# Side-chain swaps in a minibinder against SdhE

The target is FAD assembly factor SdhE: MTGLNRTSDGLDSRRKRILFRSWHRGTKEMDLLLGGYVEARIGDLEDAELDRLEHLMDAADADLLDWLTGRKPVPTEYDTDIFHAVSDFHNRDQTTN

The starting minibinder is: QSEREKELIKLGLEGIQYYNDYKSGKISEKEAKNFFKSYEDEIMFKAFHYAYNYLLENGLSKKQRKQFLDAFDLYLLANQ

Predicted complex (target, then binder):
Amino acid sequence: MTGLNRTSDGLDSRRKRILFRSWHRGTKEMDLLLGGYVEARIGDLEDAELDRLEHLMDAADADLLDWLTGRKPVPTEYDTDIFHAVSDFHNRDQTTN
Amino acid sequence: QSEREKELIKLGLEGIQYYNDYKSGKISEKEAKNFFKSYEDEIMFKAFHYAYNYLLENGLSKKQRKQFLDAFDLYLLANQ
């Protein structure tokens, strides 16, 4: 697990909660899919983007995994810039430089 | 694990115990919050992170995960 590369220093409580929960979803696969993106972006996301991220994170892990891996189409409710950013980050991480 | 990581794991597990003691009535909410306030924010955040990973490697139940996350939420409230 790599969630140690970014400190919580300077993050408000909302962002700390989001960051912590993104790394602690309860499965290693979901932790890796979501935690990396959130760690990279949590300091830069605007409030509206955080709203969409929190909404996405309320989805069941099994559903989120199916959408992010392409096994099922993402529902319109979750078809947002944040969803696609998470999906793109995961795909980039899997291919690596 | 390094000796510092072991110390952070122990701290995080102690934090969970303070939360559980609060929920069971052994200590007050203020006492549990004071424990969290007694450490620098970055140290406490890392302690929760390391303790979570330790528990996950040793089989983390759904109930334990909920307790852990609720304890983390109390830590956040203590520092507002």

All structures and binding effects here are computed rather than measured.

## Around the target's Phe20 and His24, and outlying positions

Is the binder swap Phe68 to Tyr predicted to hurt binding?

Result: No, it is essentially neutral. On binder helix 4, either ring rests against the target's Phe20, so the added hydroxyl seems tolerated without contributing. The starting design remains the current lead.

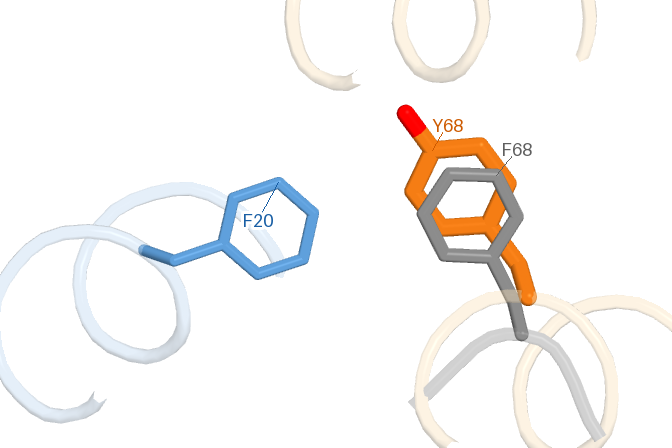
Phe68 to Tyr beside the target's Phe20, with the old side chain gray, the new one orange and target residues blue. Only one of the repeated predictions is pictured each time, with dashes for its possible hydrogen bonds; the text goes by what most predictions agree on, which may be fewer bonds.

Does the binder's Gln17 to Lys variant enhance predicted binding?

Result: No, it is essentially unaltered. Neither side chain keeps a lasting contact with the target from this spot on helix 1, which probably explains why the added charge matters little. The swap is not kept.

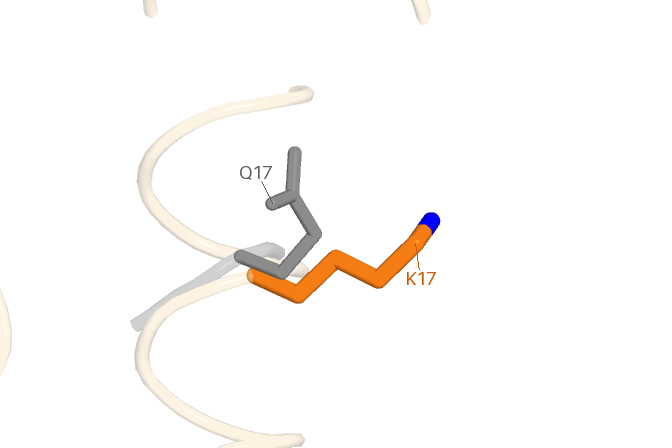
Gln17 to Lys, with no target residue near enough to draw.

How would Tyr52 to Glu, together with Tyr75 to Trp, change the binder's engagement?

Result: The pair weakens predicted engagement and is set aside. In the current lead, Tyr52 on helix 3 lies against the target's His24, while Tyr75 on helix 4 grazes the target's Lys16. The variant cannot be placed reliably on the target, so its contacts are unknown, and neither swap can be blamed alone.

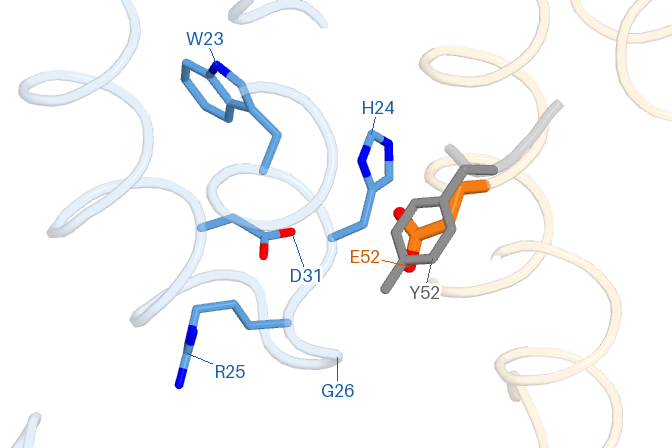
Tyr52 to Glu near the target's Trp23, His24, Arg25, Gly26 and Asp31.

Does modelled binding survive the binder's Phe45 to Tyr swap intact?

Result: Yes, at about the same level. From helix 3, Phe45 meets the target's Ser8, Lys16, Leu19 and Phe20. Tyrosine keeps these contacts except Leu19, suggesting that the shared aromatic ring does the work. The current lead is unchanged.

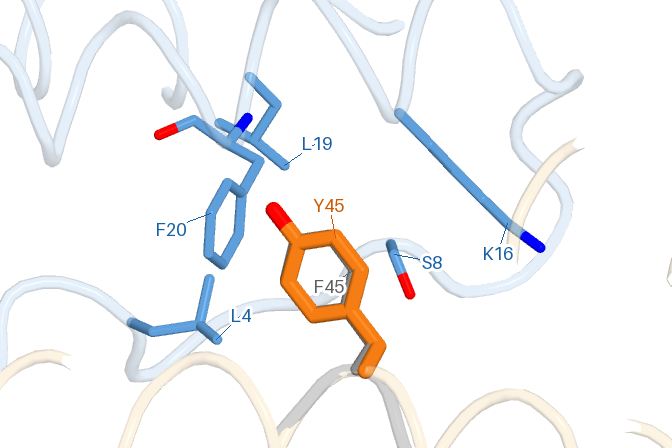
Phe45 to Tyr among the target's Leu4, Ser8, Lys16, Leu19 and Phe20.

Is the binder's Asn53 to Ile variant a gain, a loss or neutral for predicted binding?

Result: A large gain, and it becomes the current lead. On helix 3, Asn53 only brushes the target's Met1 and His24, and isoleucine only brushes Met1, so direct contacts explain little. Next door, however, the binder's Tyr52 gains packing against the target's Gly26 and Asp31, plus a hydrogen bond to Asp31. Isoleucine suits a helix better than asparagine and may help seat its neighbor.

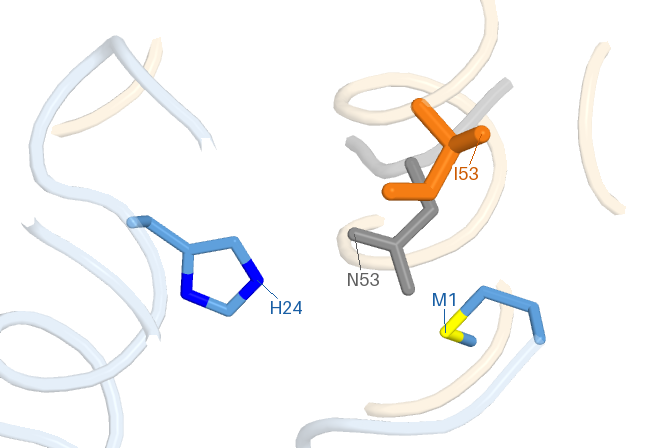
Asn53 to Ile beside the target's Met1 and His24.

## Along the target's arginines

Assume the binder takes both Phe45 to Asn and Asp73 to Gln. Is binding predicted to drop?

Result: Yes, steeply, and neither swap is kept. In the current lead, Phe45 touches the target's Leu4, Thr7, Ser8, Lys16 and Phe20, while Asp73 on helix 4 forms salt bridges with the target's Arg17 and Arg21. No dependable arrangement emerges for the variant. Losing the ring, the negative charge or both could be responsible.

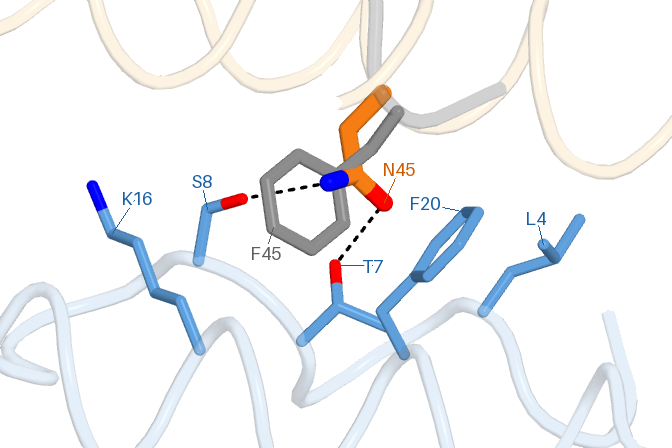
Phe45 to Asn among the target's Leu4, Thr7, Ser8, Lys16 and Phe20.

Before the binder's Arg65 to Ala swap goes on an order sheet, is it expected to hurt binding?

Result: Yes, predicted binding suffers greatly, so the current lead stands. From helix 4, Arg65 hydrogen-bonds to the backbone of the target's His24 and Arg25 and lies along Arg25 despite their like charges. Alanine holds no stable contact, and the binder's Leu56 also loses touch with the target's Gly26. A methyl group is probably too short to reach this loop.

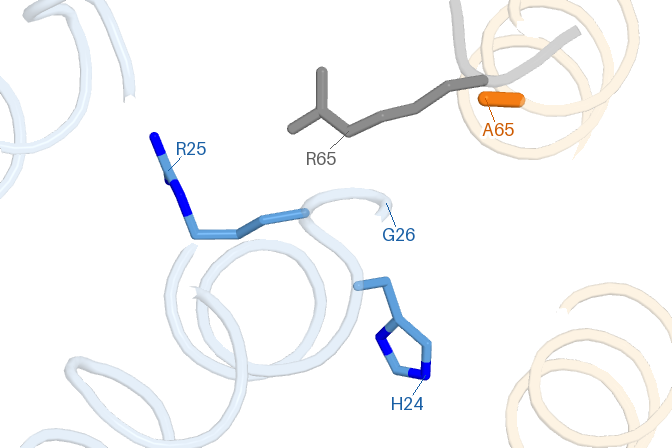
Arg65 to Ala facing the target's His24, Arg25 and Gly26.

Is predicted binding enhanced by combining Leu69 to Glu and Asp73 to Leu in the binder?

Result: No, it is greatly diminished, and the pair is dropped. On helix 4, Leu69 normally covers the target's Phe20 and Arg21, while the binder's Asp73 pairs with the target's Arg17 and Arg21. The variant's placement is uncertain. A charge beside a nonpolar ring and the removal of the arginines' acidic partner are both plausible costs, which this variant cannot separate.

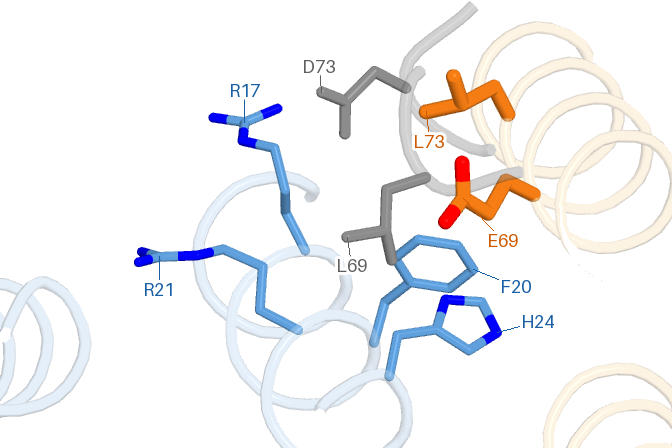
Leu69 to Glu and Asp73 to Leu opposite the target's Arg17, Phe20, Arg21 and His24.

## The target's N-terminal loop

How would Lys46 to Arg change the binder's engagement?

Result: It strengthens predicted engagement and joins Ile53 in the current lead. Lys46 on helix 3 has no consistent partner on the target. Arginine lies against the target's Leu4 and hydrogen-bonds to the backbone of Leu4 and Arg6. The binder's Glu42 also gains hydrogen bonds to the target's Ser8, though it now sits near the like-charged Asp9. Since the swap preserves charge, arginine's reach and broad hydrogen-bonding tip probably make the difference.

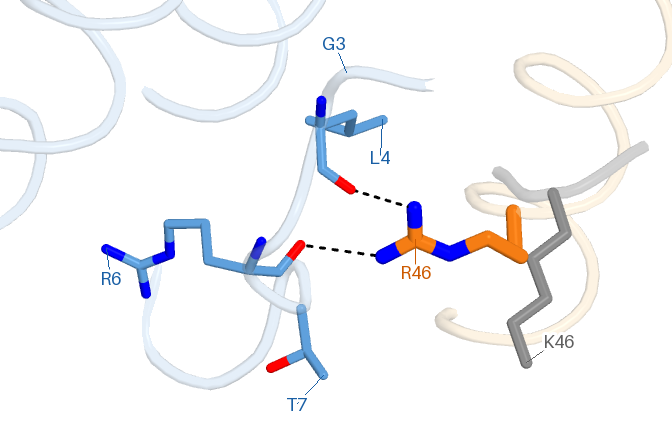
Lys46 to Arg alongside the target's Gly3, Leu4, Arg6 and Thr7.

Does modelled binding survive the binder's Phe45 to Asn swap on its own?

Result: No, it weakens, and Phe45 stays. In the current lead, the ring sits against the target's Leu4, Ser8 and Phe20, whereas asparagine merely skims Phe20. The binder's Asp41 also loses its salt bridge to the target's Lys16, and its Glu42 loses contact with the target's Thr7 and Ser8 backbone. The ring appears to fill space between the target's loop and helix, steadying nearby contacts.

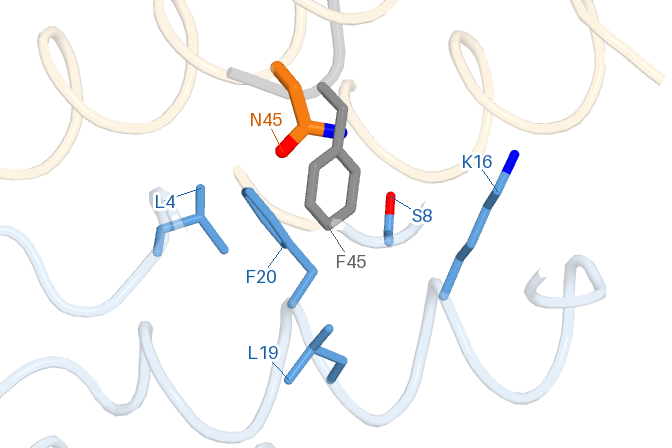
Phe45 to Asn with the target's Leu4, Ser8, Lys16, Leu19 and Phe20.

Gain, loss or neutral: which describes predicted binding for the binder's His49 to Thr variant?

Result: A large loss, so histidine is retained. From helix 3, His49 hydrogen-bonds to the target's Thr2 and Gly3 backbone and to His24, while nestling against Leu4 and His24. The variant yields no trustworthy bound structure, but short, branched threonine is probably unable to span these separate stretches of the target.

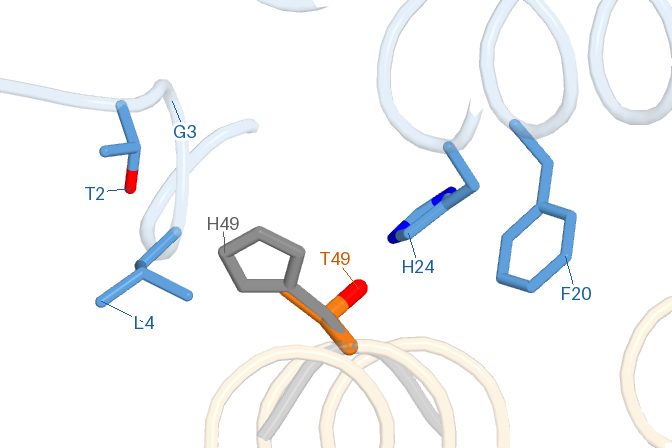
His49 to Thr amid the target's Thr2, Gly3, Leu4, Phe20 and His24.

Suppose Glu42 to Asp is introduced in the binder. Is binding predicted to drop?

Result: Yes, it is predicted to drop, and Glu42 stays. Either acid on helix 3 touches the target's Thr7, hydrogen-bonds to Ser8 and sits near Asp9, so its own contacts do not explain the outcome. Elsewhere, the binder's Arg46 lets go of the target's Leu4, and its Asp73 loses packing against the target's Arg17, although its Phe45 gains the target's Lys16 and Leu19. The shorter acid may keep its partners only by shifting the interface.

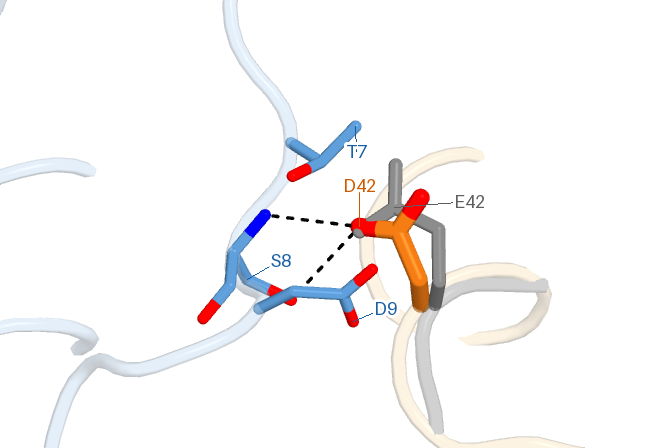
Glu42 to Asp beside the target's Thr7, Ser8 and Asp9.

## From the target's Phe20 to Asp31

Is the binder swap Tyr52 to Thr expected to hurt binding?

Result: Yes, predicted binding suffers badly, and the current lead holds. Tyr52 lies against the target's His24, Gly26 and Asp31, hydrogen-bonding to the Gly26 backbone and to Asp31. Threonine touches the target's Phe20 and His24 without making those bonds, and the binder's Leu56 parts from the target's Gly26. Both side chains carry a hydroxyl, but it apparently takes tyrosine's long ring to deliver it.

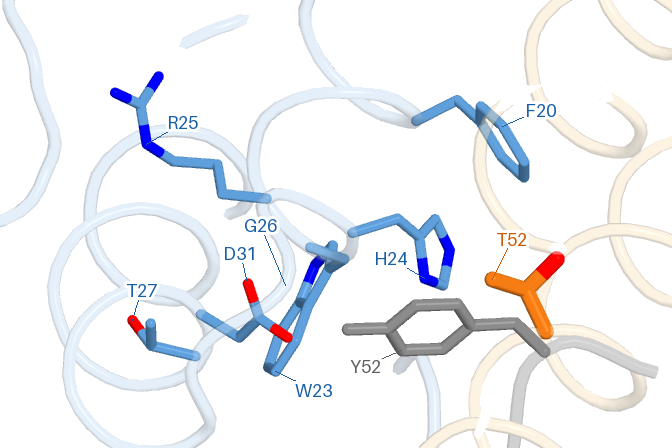
Tyr52 to Thr among target residues including Phe20, His24, Gly26 and Asp31.

Is computed binding enhanced by the binder's Leu56 to Arg variant?

Result: No, it is sharply diminished, and the swap is discarded. Leu56 on helix 3 rests on the target's Gly26. Arginine instead forms a salt bridge with the target's Asp31 but approaches its positive Lys28. The binder's Tyr52 loses packing against the target's Gly26, and its His49 loses hydrogen bonds to the target's Thr2 and Gly3. Repulsion and disturbed neighbors seem to outweigh the new bridge.

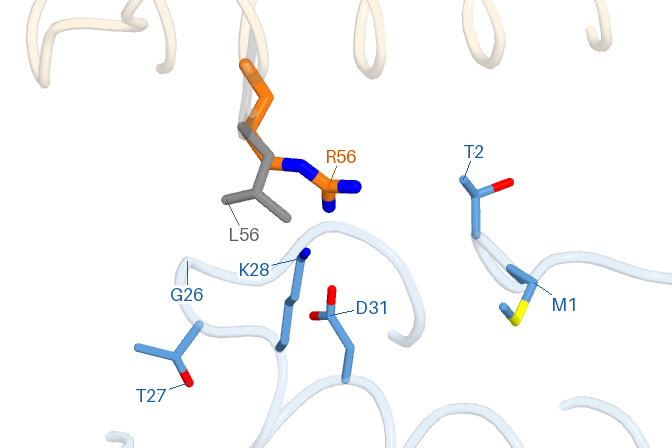
Leu56 to Arg near target residues including Gly26, Thr27, Lys28 and Asp31.

How would Leu56 to Met, together with Arg65 to Leu, change the binder's engagement?

Result: The pair strengthens predicted engagement, and both swaps enter the current lead. Methionine keeps the contact with the target's Gly26 and extends to Thr27. The binder's Leu65 gives up arginine's backbone hydrogen bonds but fits against the target's Arg25 and Gly26 without charge repulsion. Set beside the alanine variant, this suggests that position 65 needs bulk more than hydrogen bonds, though neither swap can be credited alone.

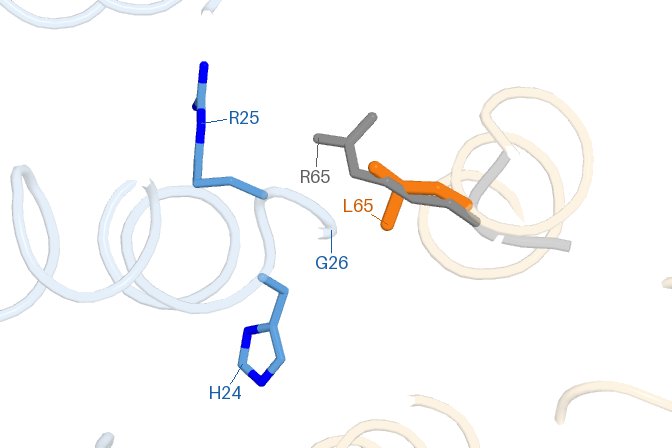
Arg65 to Leu facing the target's His24, Arg25 and Gly26.

Does modelled binding survive the binder's Phe48 to Arg swap intact?

Result: No, it weakens greatly, and the swap is left out. Phe48 on helix 3 meets the target's Phe20, as do the binder's Phe45, Phe68, Leu69 and Phe72. The variant has no reliably modelled position on the target, but a charge within this nonpolar cluster is likely to be costly.

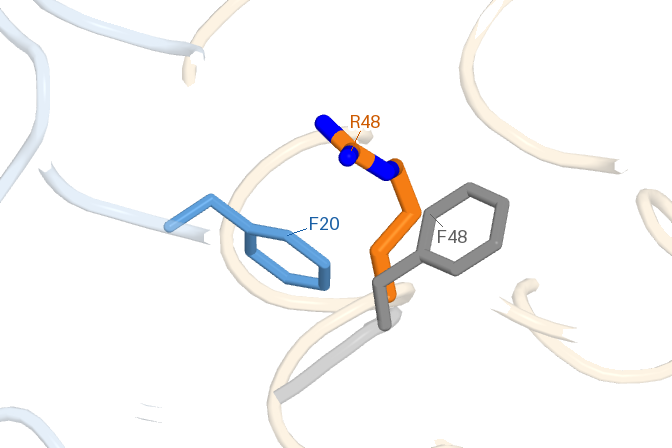
Phe48 to Arg beside the target's Phe20.

## The whole interface

The best design overall carries Lys46 to Arg, Asn53 to Ile, Leu56 to Met and Arg65 to Leu. It is predicted to bind far better than the start, with a confidently modelled interface.

Its sequence is: QSEREKELIKLGLEGIQYYNDYKSGKISEKEAKNFFKSYEDEIMFRAFHYAYIYLMENGLSKKQLKQFLDAFDLYLLANQ

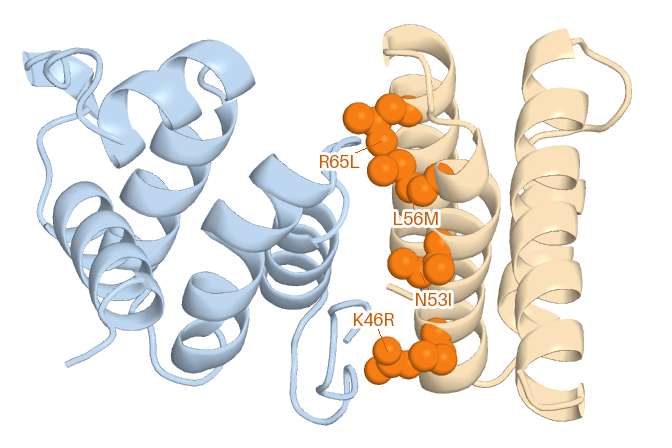
The final complex, with the target pale blue, the binder pale orange and side chains that differ from the start as orange spheres.

The predictions favor a nonpolar cluster around the target's Phe20, built from the binder's Phe45, Phe48, Phe68, Leu69 and Phe72, with tyrosine tolerated at 45 or 68. Beside it, the binder's Asp41 pairs with the target's Lys16, and its Asp73 with the target's Arg17 and Arg21, although no variant tests either acid alone.

Along the target's N-terminal loop, they favor hydrogen-bonding side chains with enough reach: the binder's Glu42, Arg46 and His49. Around the target's Gly26 loop, they favor tyrosine at binder position 52, isoleucine beside it at 53, and the uncharged pair Met56 and Leu65.

They argue against shrinking the binder's side chains at 42, 45, 49 or 52, cutting 65 down to alanine, putting charge into the nonpolar cluster, or placing a positive group near the target's Lys28, even when it brings a new salt bridge.